Biochemist: The target is a HIRAN domain-containing protein from Pseudomonadota.

Target sequence: MSRRAFLKSFTALVGGFALPAIAHAKSSLSTSKTLQRSHVAGFQYHQGEALWPQLAVGLPLQLVREPDNRHDDRAVRVAWQGRKLGYIPRLDNAALSQLMDRGERLDAEIAWLNESRNPPERVGVEVRWLV

Starting minibinder: MKIKLKDIEKEKENIYTGIYIDDDGKEYETFLIYEPDKKEAVFVFWDKNTNYPATKIVPIELLQ

Structural biologist: Every structure and every effect on binding here is a computed prediction, not a measurement.

Biochemist: What does I33L/E35K/I57R do to the starting design?

Structural biologist: It is predicted to weaken binding. Originally, binder Ile33 rests on target Ala95 and Leu99, Ile57 on target Ala94, and Glu35 forms a salt bridge with target Arg102. The variant cannot be placed reliably, so repulsion between the new lysine and Arg102 is only a guess. The start remains the running best.

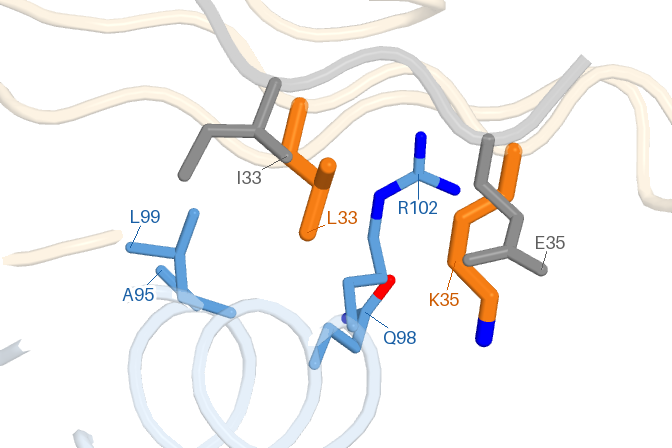
I33L and E35K near target Ala95, Gln98, Leu99 and Arg102, with old side chains gray, new ones orange and target residues blue. Throughout, dashed lines are the polar contacts of just the one model drawn; the discussion ignores those that don't recur across predictions.

Biochemist: And Y34L/Y52L/P53S?

Structural biologist: A large predicted gain, making this the running best. Binder Tyr52 lay against target Arg37, whereas Leu52 finds a hydrophobic partner in target Trp112. Ser53 keeps proline's backbone pairing with Arg37 and adds a hydrogen bond to that residue's backbone. Leu34 retains its backbone bond to target Arg102. As the binder shifts, its Ile15 reaches target Leu99, and its Glu35 trades Arg102 for target Arg74. No single substitution can claim the credit.

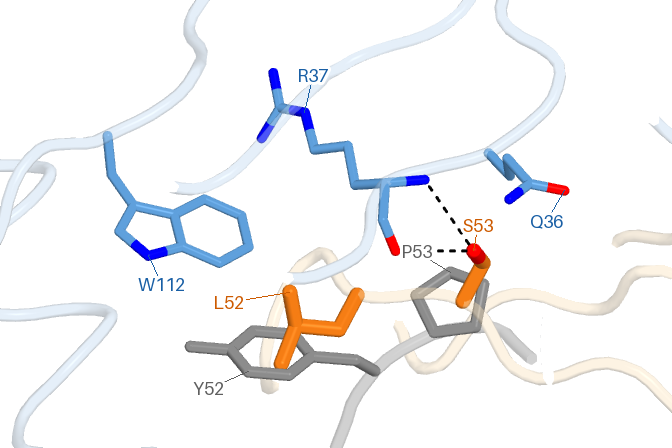
P53S and Y52L with target Gln36, Arg37 and Trp112, the old binder overlaid on the new pose.

Biochemist: How does E11K/E35L compare with that design?

Structural biologist: It is predicted to weaken binding greatly. Binder Lys11 still touches target Trp129 but cannot keep glutamate's salt bridge to target Lys33. Leu35 gives up the bridge to target Arg74 and a hydrogen bond to target Gln98. Removing two acids that face positive charges may be the cost.

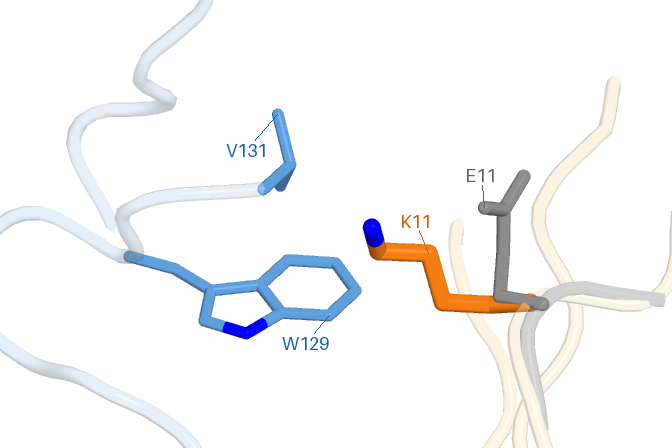
E11K with target Trp129 and Val131, the old binder overlaid on the new pose.

Biochemist: What about V42M/S53E?

Structural biologist: The predicted loss is large, and no trustworthy pose emerges. Binder Val42 sat on the target helix at Ala94 and Ala95, and Ser53 against the target strand at Gln36 and Arg37. Longer side chains may not fit these spots.

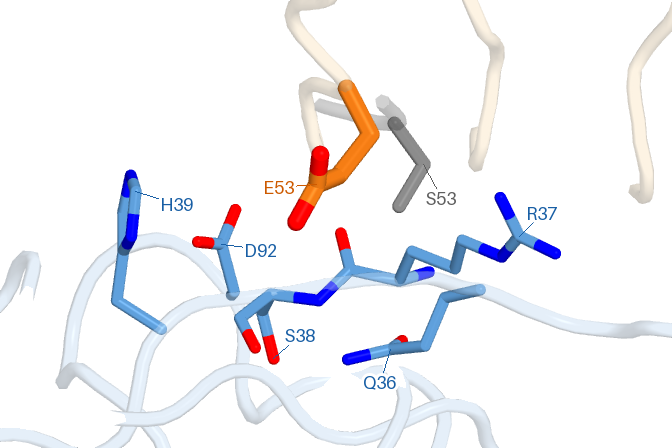
S53E near target Gln36, Arg37, Ser38, His39 and Asp92, the variant overlaid on the earlier pose.

Biochemist: Where does E35V/W46Y lead?

Structural biologist: It is predicted to strengthen binding and becomes the running best. Binder Trp46 spread over target Thr34, Gln36 and Arg37, while Tyr46 both packs against Arg37 and hydrogen-bonds to it. Binder Leu52 also gains target Ser38. Val35 keeps only the packing against target Gln98, so the salt bridge to target Arg74 appears dispensable here.

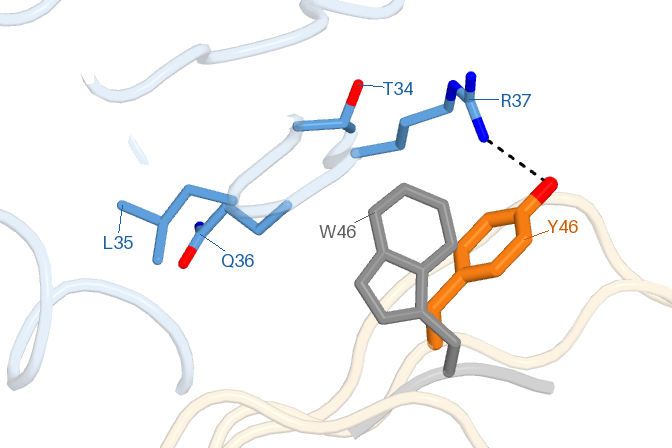
W46Y beside target Thr34, Leu35, Gln36 and Arg37.

Biochemist: What follows from E11D/Y46E/I57L?

Structural biologist: A large predicted loss. The shorter binder Asp11 no longer bridges to target Lys33, Glu46 leaves target Arg37 for Phe6, and Leu57 comes off target Ala94. Binder Phe31 also loses target Thr34 and Leu35, suggesting that the disturbance reaches the hydrophobic center.

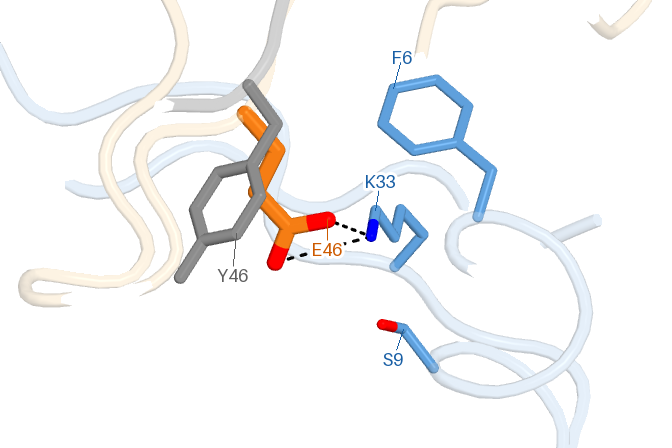
Y46E with target Phe6, Ser9 and Lys33, the old binder overlaid on the new pose.

Biochemist: And a round with E11K/E40R/L52P?

Structural biologist: Predicted binding weakens sharply. Binder Lys11 again loses the bridge to target Lys33, and Arg40 finds no lasting partner where glutamate grazed target Arg74. Leu52 touched target Ser38, His39 and Trp112, but Pro52 sits back at Thr34 through Gln36. Proline lacks a backbone NH and may distort this binder strand.

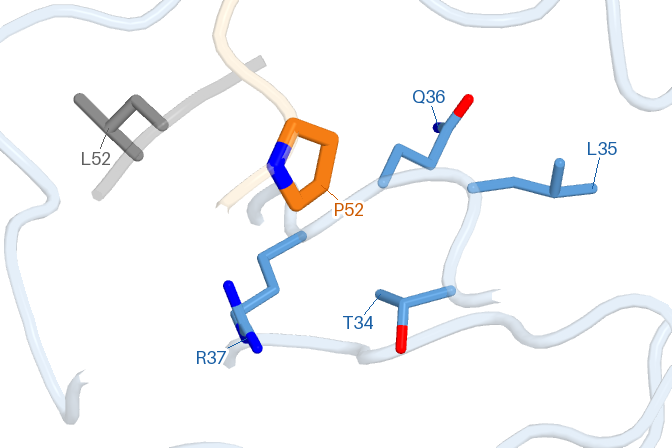
L52P with target Thr34, Leu35, Gln36 and Arg37, the old binder overlaid on the new pose.

Biochemist: How does E11Q/K12E/S53W fare?

Structural biologist: It brings a large predicted loss, with the binder's position left uncertain. Binder Glu11 and Lys12 had paired with target Lys33 and Glu104, and now one charge is removed and the other reversed. Tryptophan may also crowd the strand pairing that binder Ser53 made with target Arg37.

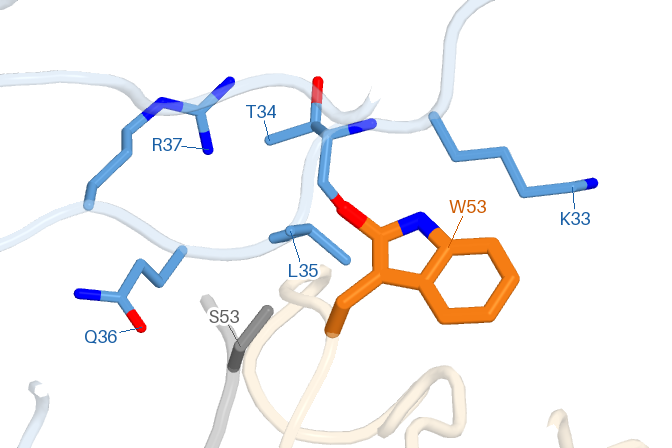
S53W beside target Lys33, Thr34, Leu35, Gln36 and Arg37.

Biochemist: What happens with E11Y/K12I/F31Y?

Structural biologist: Binding is predicted to weaken severely, again without a dependable pose. Neither binder salt bridge, to target Lys33 or Glu104, is now possible. Binder Phe31 nestled among target Lys33, Thr34, Leu35 and Trp129, where burying a hydroxyl could be costly.

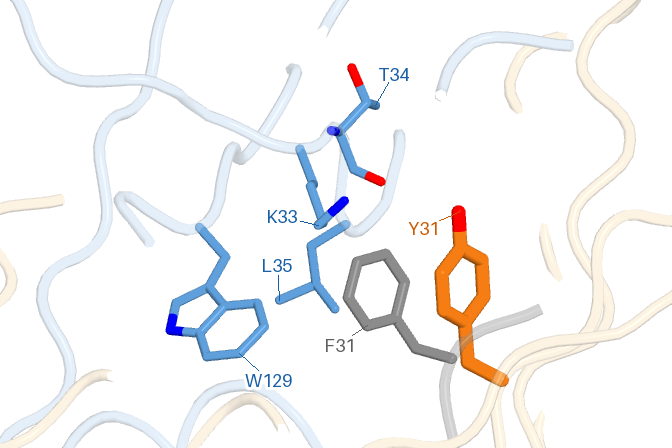
F31Y near target Lys33, Thr34, Leu35 and Trp129, the variant overlaid on the earlier pose.

Biochemist: And I33Q/L34Q/V42W?

Structural biologist: That is a large predicted loss, with no credible placement. Binder Ile33 and Val42 covered target Ala94, Ala95 and Leu99, a nonpolar patch that probably suits neither a polar amide nor a bulky indole. Binder Leu34 bonded to target Arg102 through its backbone, which glutamine could in principle still do.

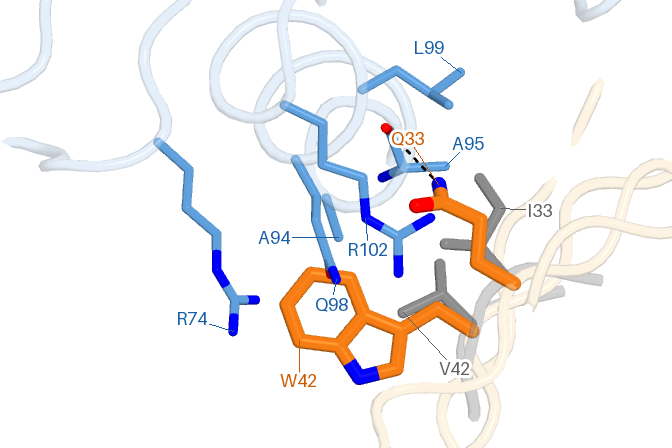
I33Q and V42W near target Arg74, Ala94, Ala95, Gln98, Leu99 and Arg102.

Biochemist: What does F31L/V35A/E40D do?

Structural biologist: It is predicted to weaken binding substantially. Binder Leu31 keeps target Leu35 and Trp129 but loses Lys33 and Thr34. Ala35 only brushes target Gln98, where valine packed, and Asp40 loses glutamate's faint contact with target Arg74. The smaller side chains seem to leave the interface underfilled.

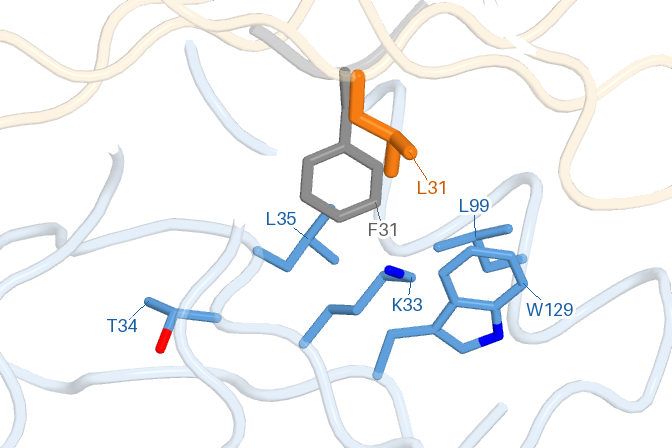
F31L with target Lys33, Thr34, Leu35, Leu99 and Trp129.

Biochemist: How about S53T/T55I?

Structural biologist: The prediction is a large loss. Although threonine keeps a hydroxyl, binder Thr53 makes none of serine's bonds to target Arg37, and binder Tyr46 loses its hydrogen bond there too. Ile55 presses on target Asp92, which Thr55 only skimmed. The extra bulk at either position may push the strands apart.

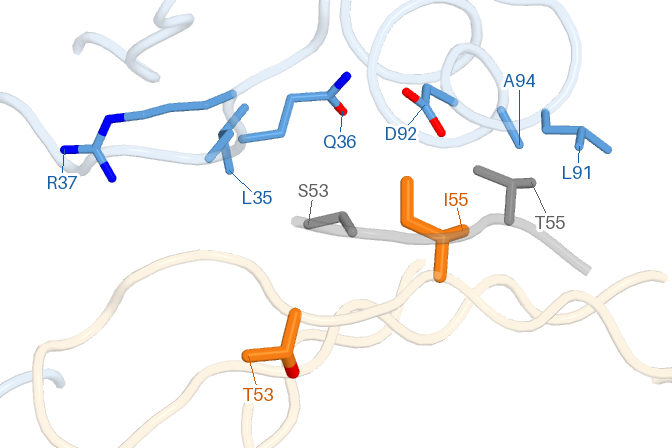
T55I and S53T with target Leu35, Gln36, Arg37, Leu91, Asp92 and Ala94.

Biochemist: What comes of T17L/A54R?

Structural biologist: Predicted binding is essentially unchanged, so the running best stands. Binder Leu17 packs against target Lys33 more than threonine did, but binder Glu11 stops packing there. Arg54, like alanine, hardly touches target Asp92, while binder Thr55 gains hydrogen bonds to it. These changes may offset one another.

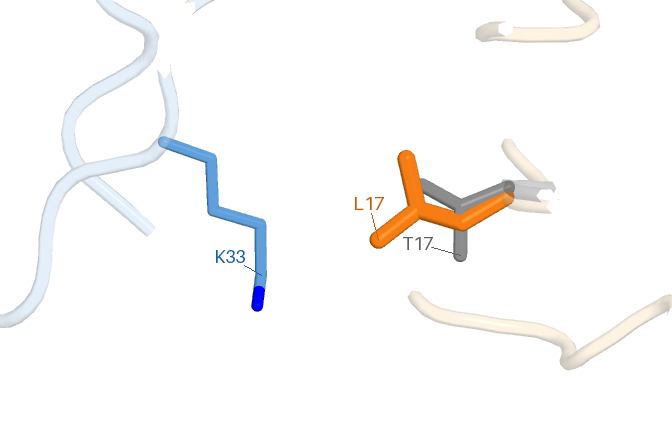
T17L with target Lys33, the old binder overlaid on the new pose.

Biochemist: And K12Y/T55P?

Structural biologist: It is predicted to weaken binding greatly, and the binder docks differently. Its Tyr12 lies on target Thr31, abandoning lysine's contacts with Glu104 and Trp129. Pro55 moves from the vicinity of target Asp92 to Leu35, Gln36 and Ala95. A lost salt bridge or a distorted strand could be responsible.

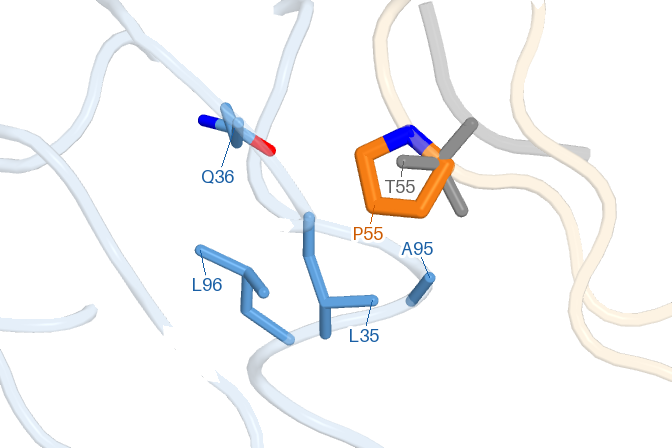
T55P with target Leu35, Gln36, Ala95 and Leu96, the old binder overlaid on the new pose.

Biochemist: What is the outcome for T17V/L34M/Y46A?

Structural biologist: There is no appreciable predicted change, and nothing is carried forward. Binder Met34 keeps the backbone bond to target Arg102, and Val17 loses only a marginal touch on target Lys33. Yet Ala46 gives up target Arg37, and binder Glu11 loses its bridge to Lys33. The contacts do not explain this tolerance, but it cautions against treating either interaction as essential.

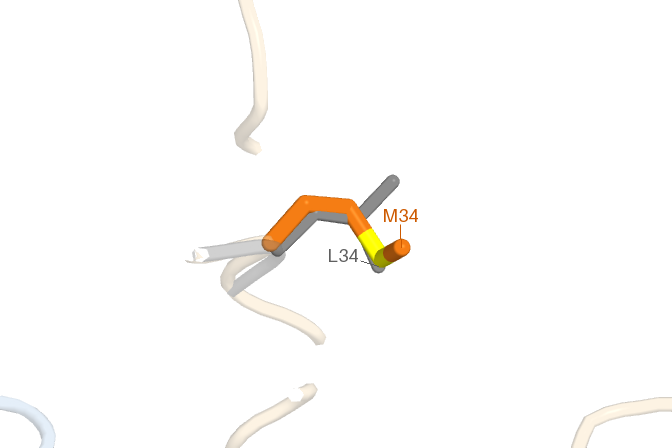
L34M, with no target residue close enough to be drawn.

Biochemist: What about I33K/V42L/I57R?

Structural biologist: It gives a predicted loss and a different binding arrangement. Binder positions 33 and 42 leave target Ala95: Lys33 bridges to target Glu104, and Leu42 meets target Leu99, Glu104 and Trp129. Binder Arg57 ends up by the like-charged target Arg102 instead of Ala94. The new salt bridge apparently does not repay the lost fit.

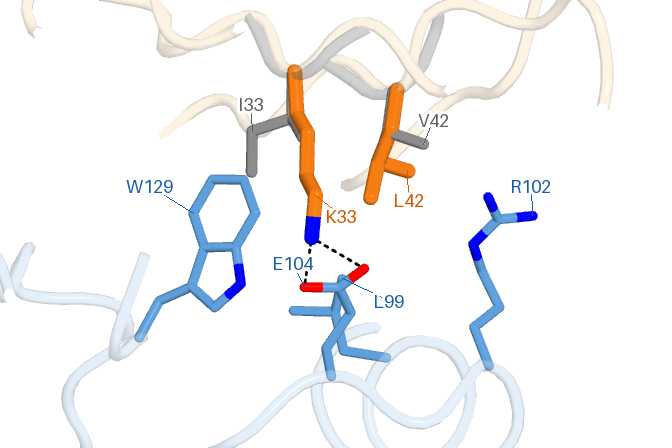
V42L and I33K with target Leu99, Arg102, Glu104 and Trp129, the old binder overlaid on the new pose.

Biochemist: How does V44N/Y46Q/I57F turn out?

Structural biologist: Modelled binding weakens considerably. Binder Asn44, like valine, scarcely touches target Leu35, Gln46 loses tyrosine's hold on target Arg37, and Phe57 adds target Arg74 to Ala94. Since alanine was tolerated at 46, a polar group near Leu35 or the bulk at 57 may matter more. Binder Phe31 also slides off target Lys33 and Thr34.

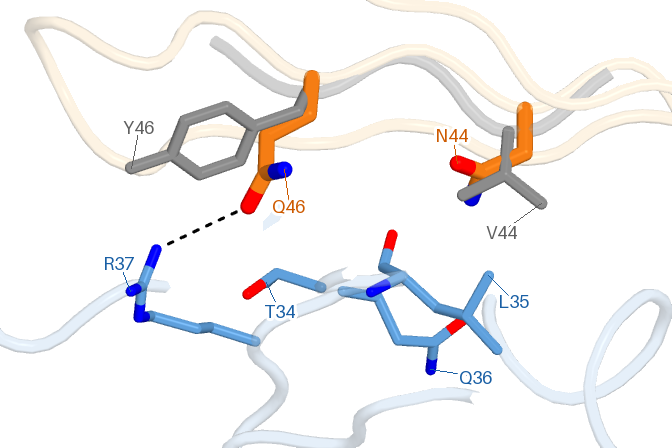
V44N and Y46Q with target Thr34, Leu35, Gln36 and Arg37, the old binder overlaid on the new pose.

Biochemist: And F31L/S53A/T55V?

Structural biologist: A large predicted loss. Of phenylalanine's partners, binder Leu31 retains only target Trp129. Ala53 still touches target Gln36 but loses the bonds to Arg37, and Val55, like threonine, makes only glancing contact. Both the hydrophobic center and the strand pairing appear to loosen.

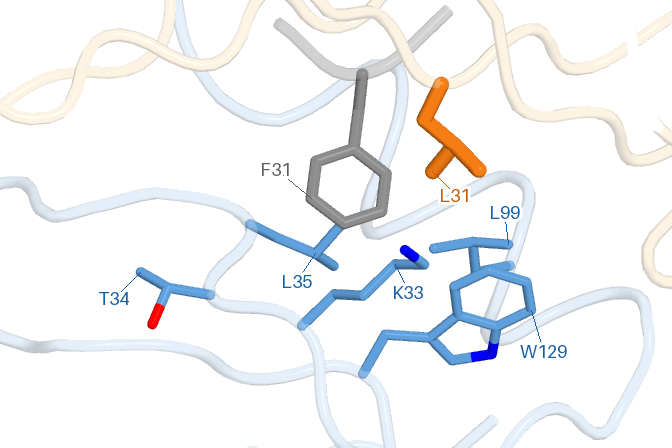
F31L with target Lys33, Thr34, Leu35, Leu99 and Trp129.

Biochemist: What does I15K/L52Q/S53L do?

Structural biologist: It is predicted to weaken binding heavily, and the binder adopts another pose. Its Lys15 bridges to target Glu104 but forfeits isoleucine's packing on Leu99 and Trp129. Gln52 loses target Ser38, His39 and Trp112, and Leu53 leaves target Arg37 for Leu35 and Ala95. Polar side chains probably serve poorly as replacements for those hydrophobic contacts.

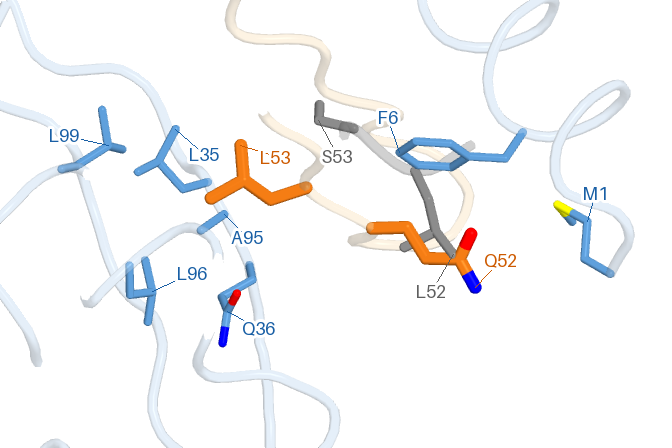
S53L and L52Q with target Met1, Phe6, Leu35, Gln36, Ala95, Leu96 and Leu99, the old binder overlaid on the new pose.

Biochemist: Which design is best overall?

Structural biologist: The one from the fifth round, carrying Y34L/E35V/W46Y/Y52L/P53S. It has a confidently modelled interface and a large predicted gain over the start.

Final sequence: MKIKLKDIEKEKENIYTGIYIDDDGKEYETFLILVPDKKEAVFVFYDKNTNLSATKIVPIELLQ

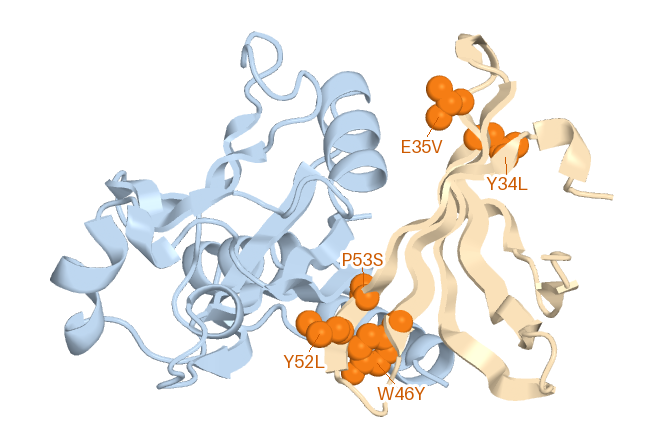
The final complex, with the target pale blue, the binder pale orange and side chains that differ from the start as orange spheres.

Biochemist: So what does this target want from a binder?

Structural biologist: Substitutions always came in groups, so individual preferences are inferences. The predictions favor a hydrophobic face: binder Phe31 and Ile15 over target Leu35, Leu99 and Trp129, with Ile33, Val42 and Ile57 on the helix bearing Ala94 and Ala95. They also favor a binder strand paired with target Arg37, with a small serine at 53 and a leucine at 52 reaching target Trp112.

At the rim, binder Lys12 and Glu11 complement target Glu104 and Lys33, though the Glu11 bridge can be spared. Valine at 35 and tyrosine at 46 are favored together, while positions 17, 34, 46 and 54 show some latitude. The predictions argue against polar or charged residues on the hydrophobic face, extra bulk at 42, replacing Phe31 or Ser53, prolines at 52 or 55, and reversing the rim charges.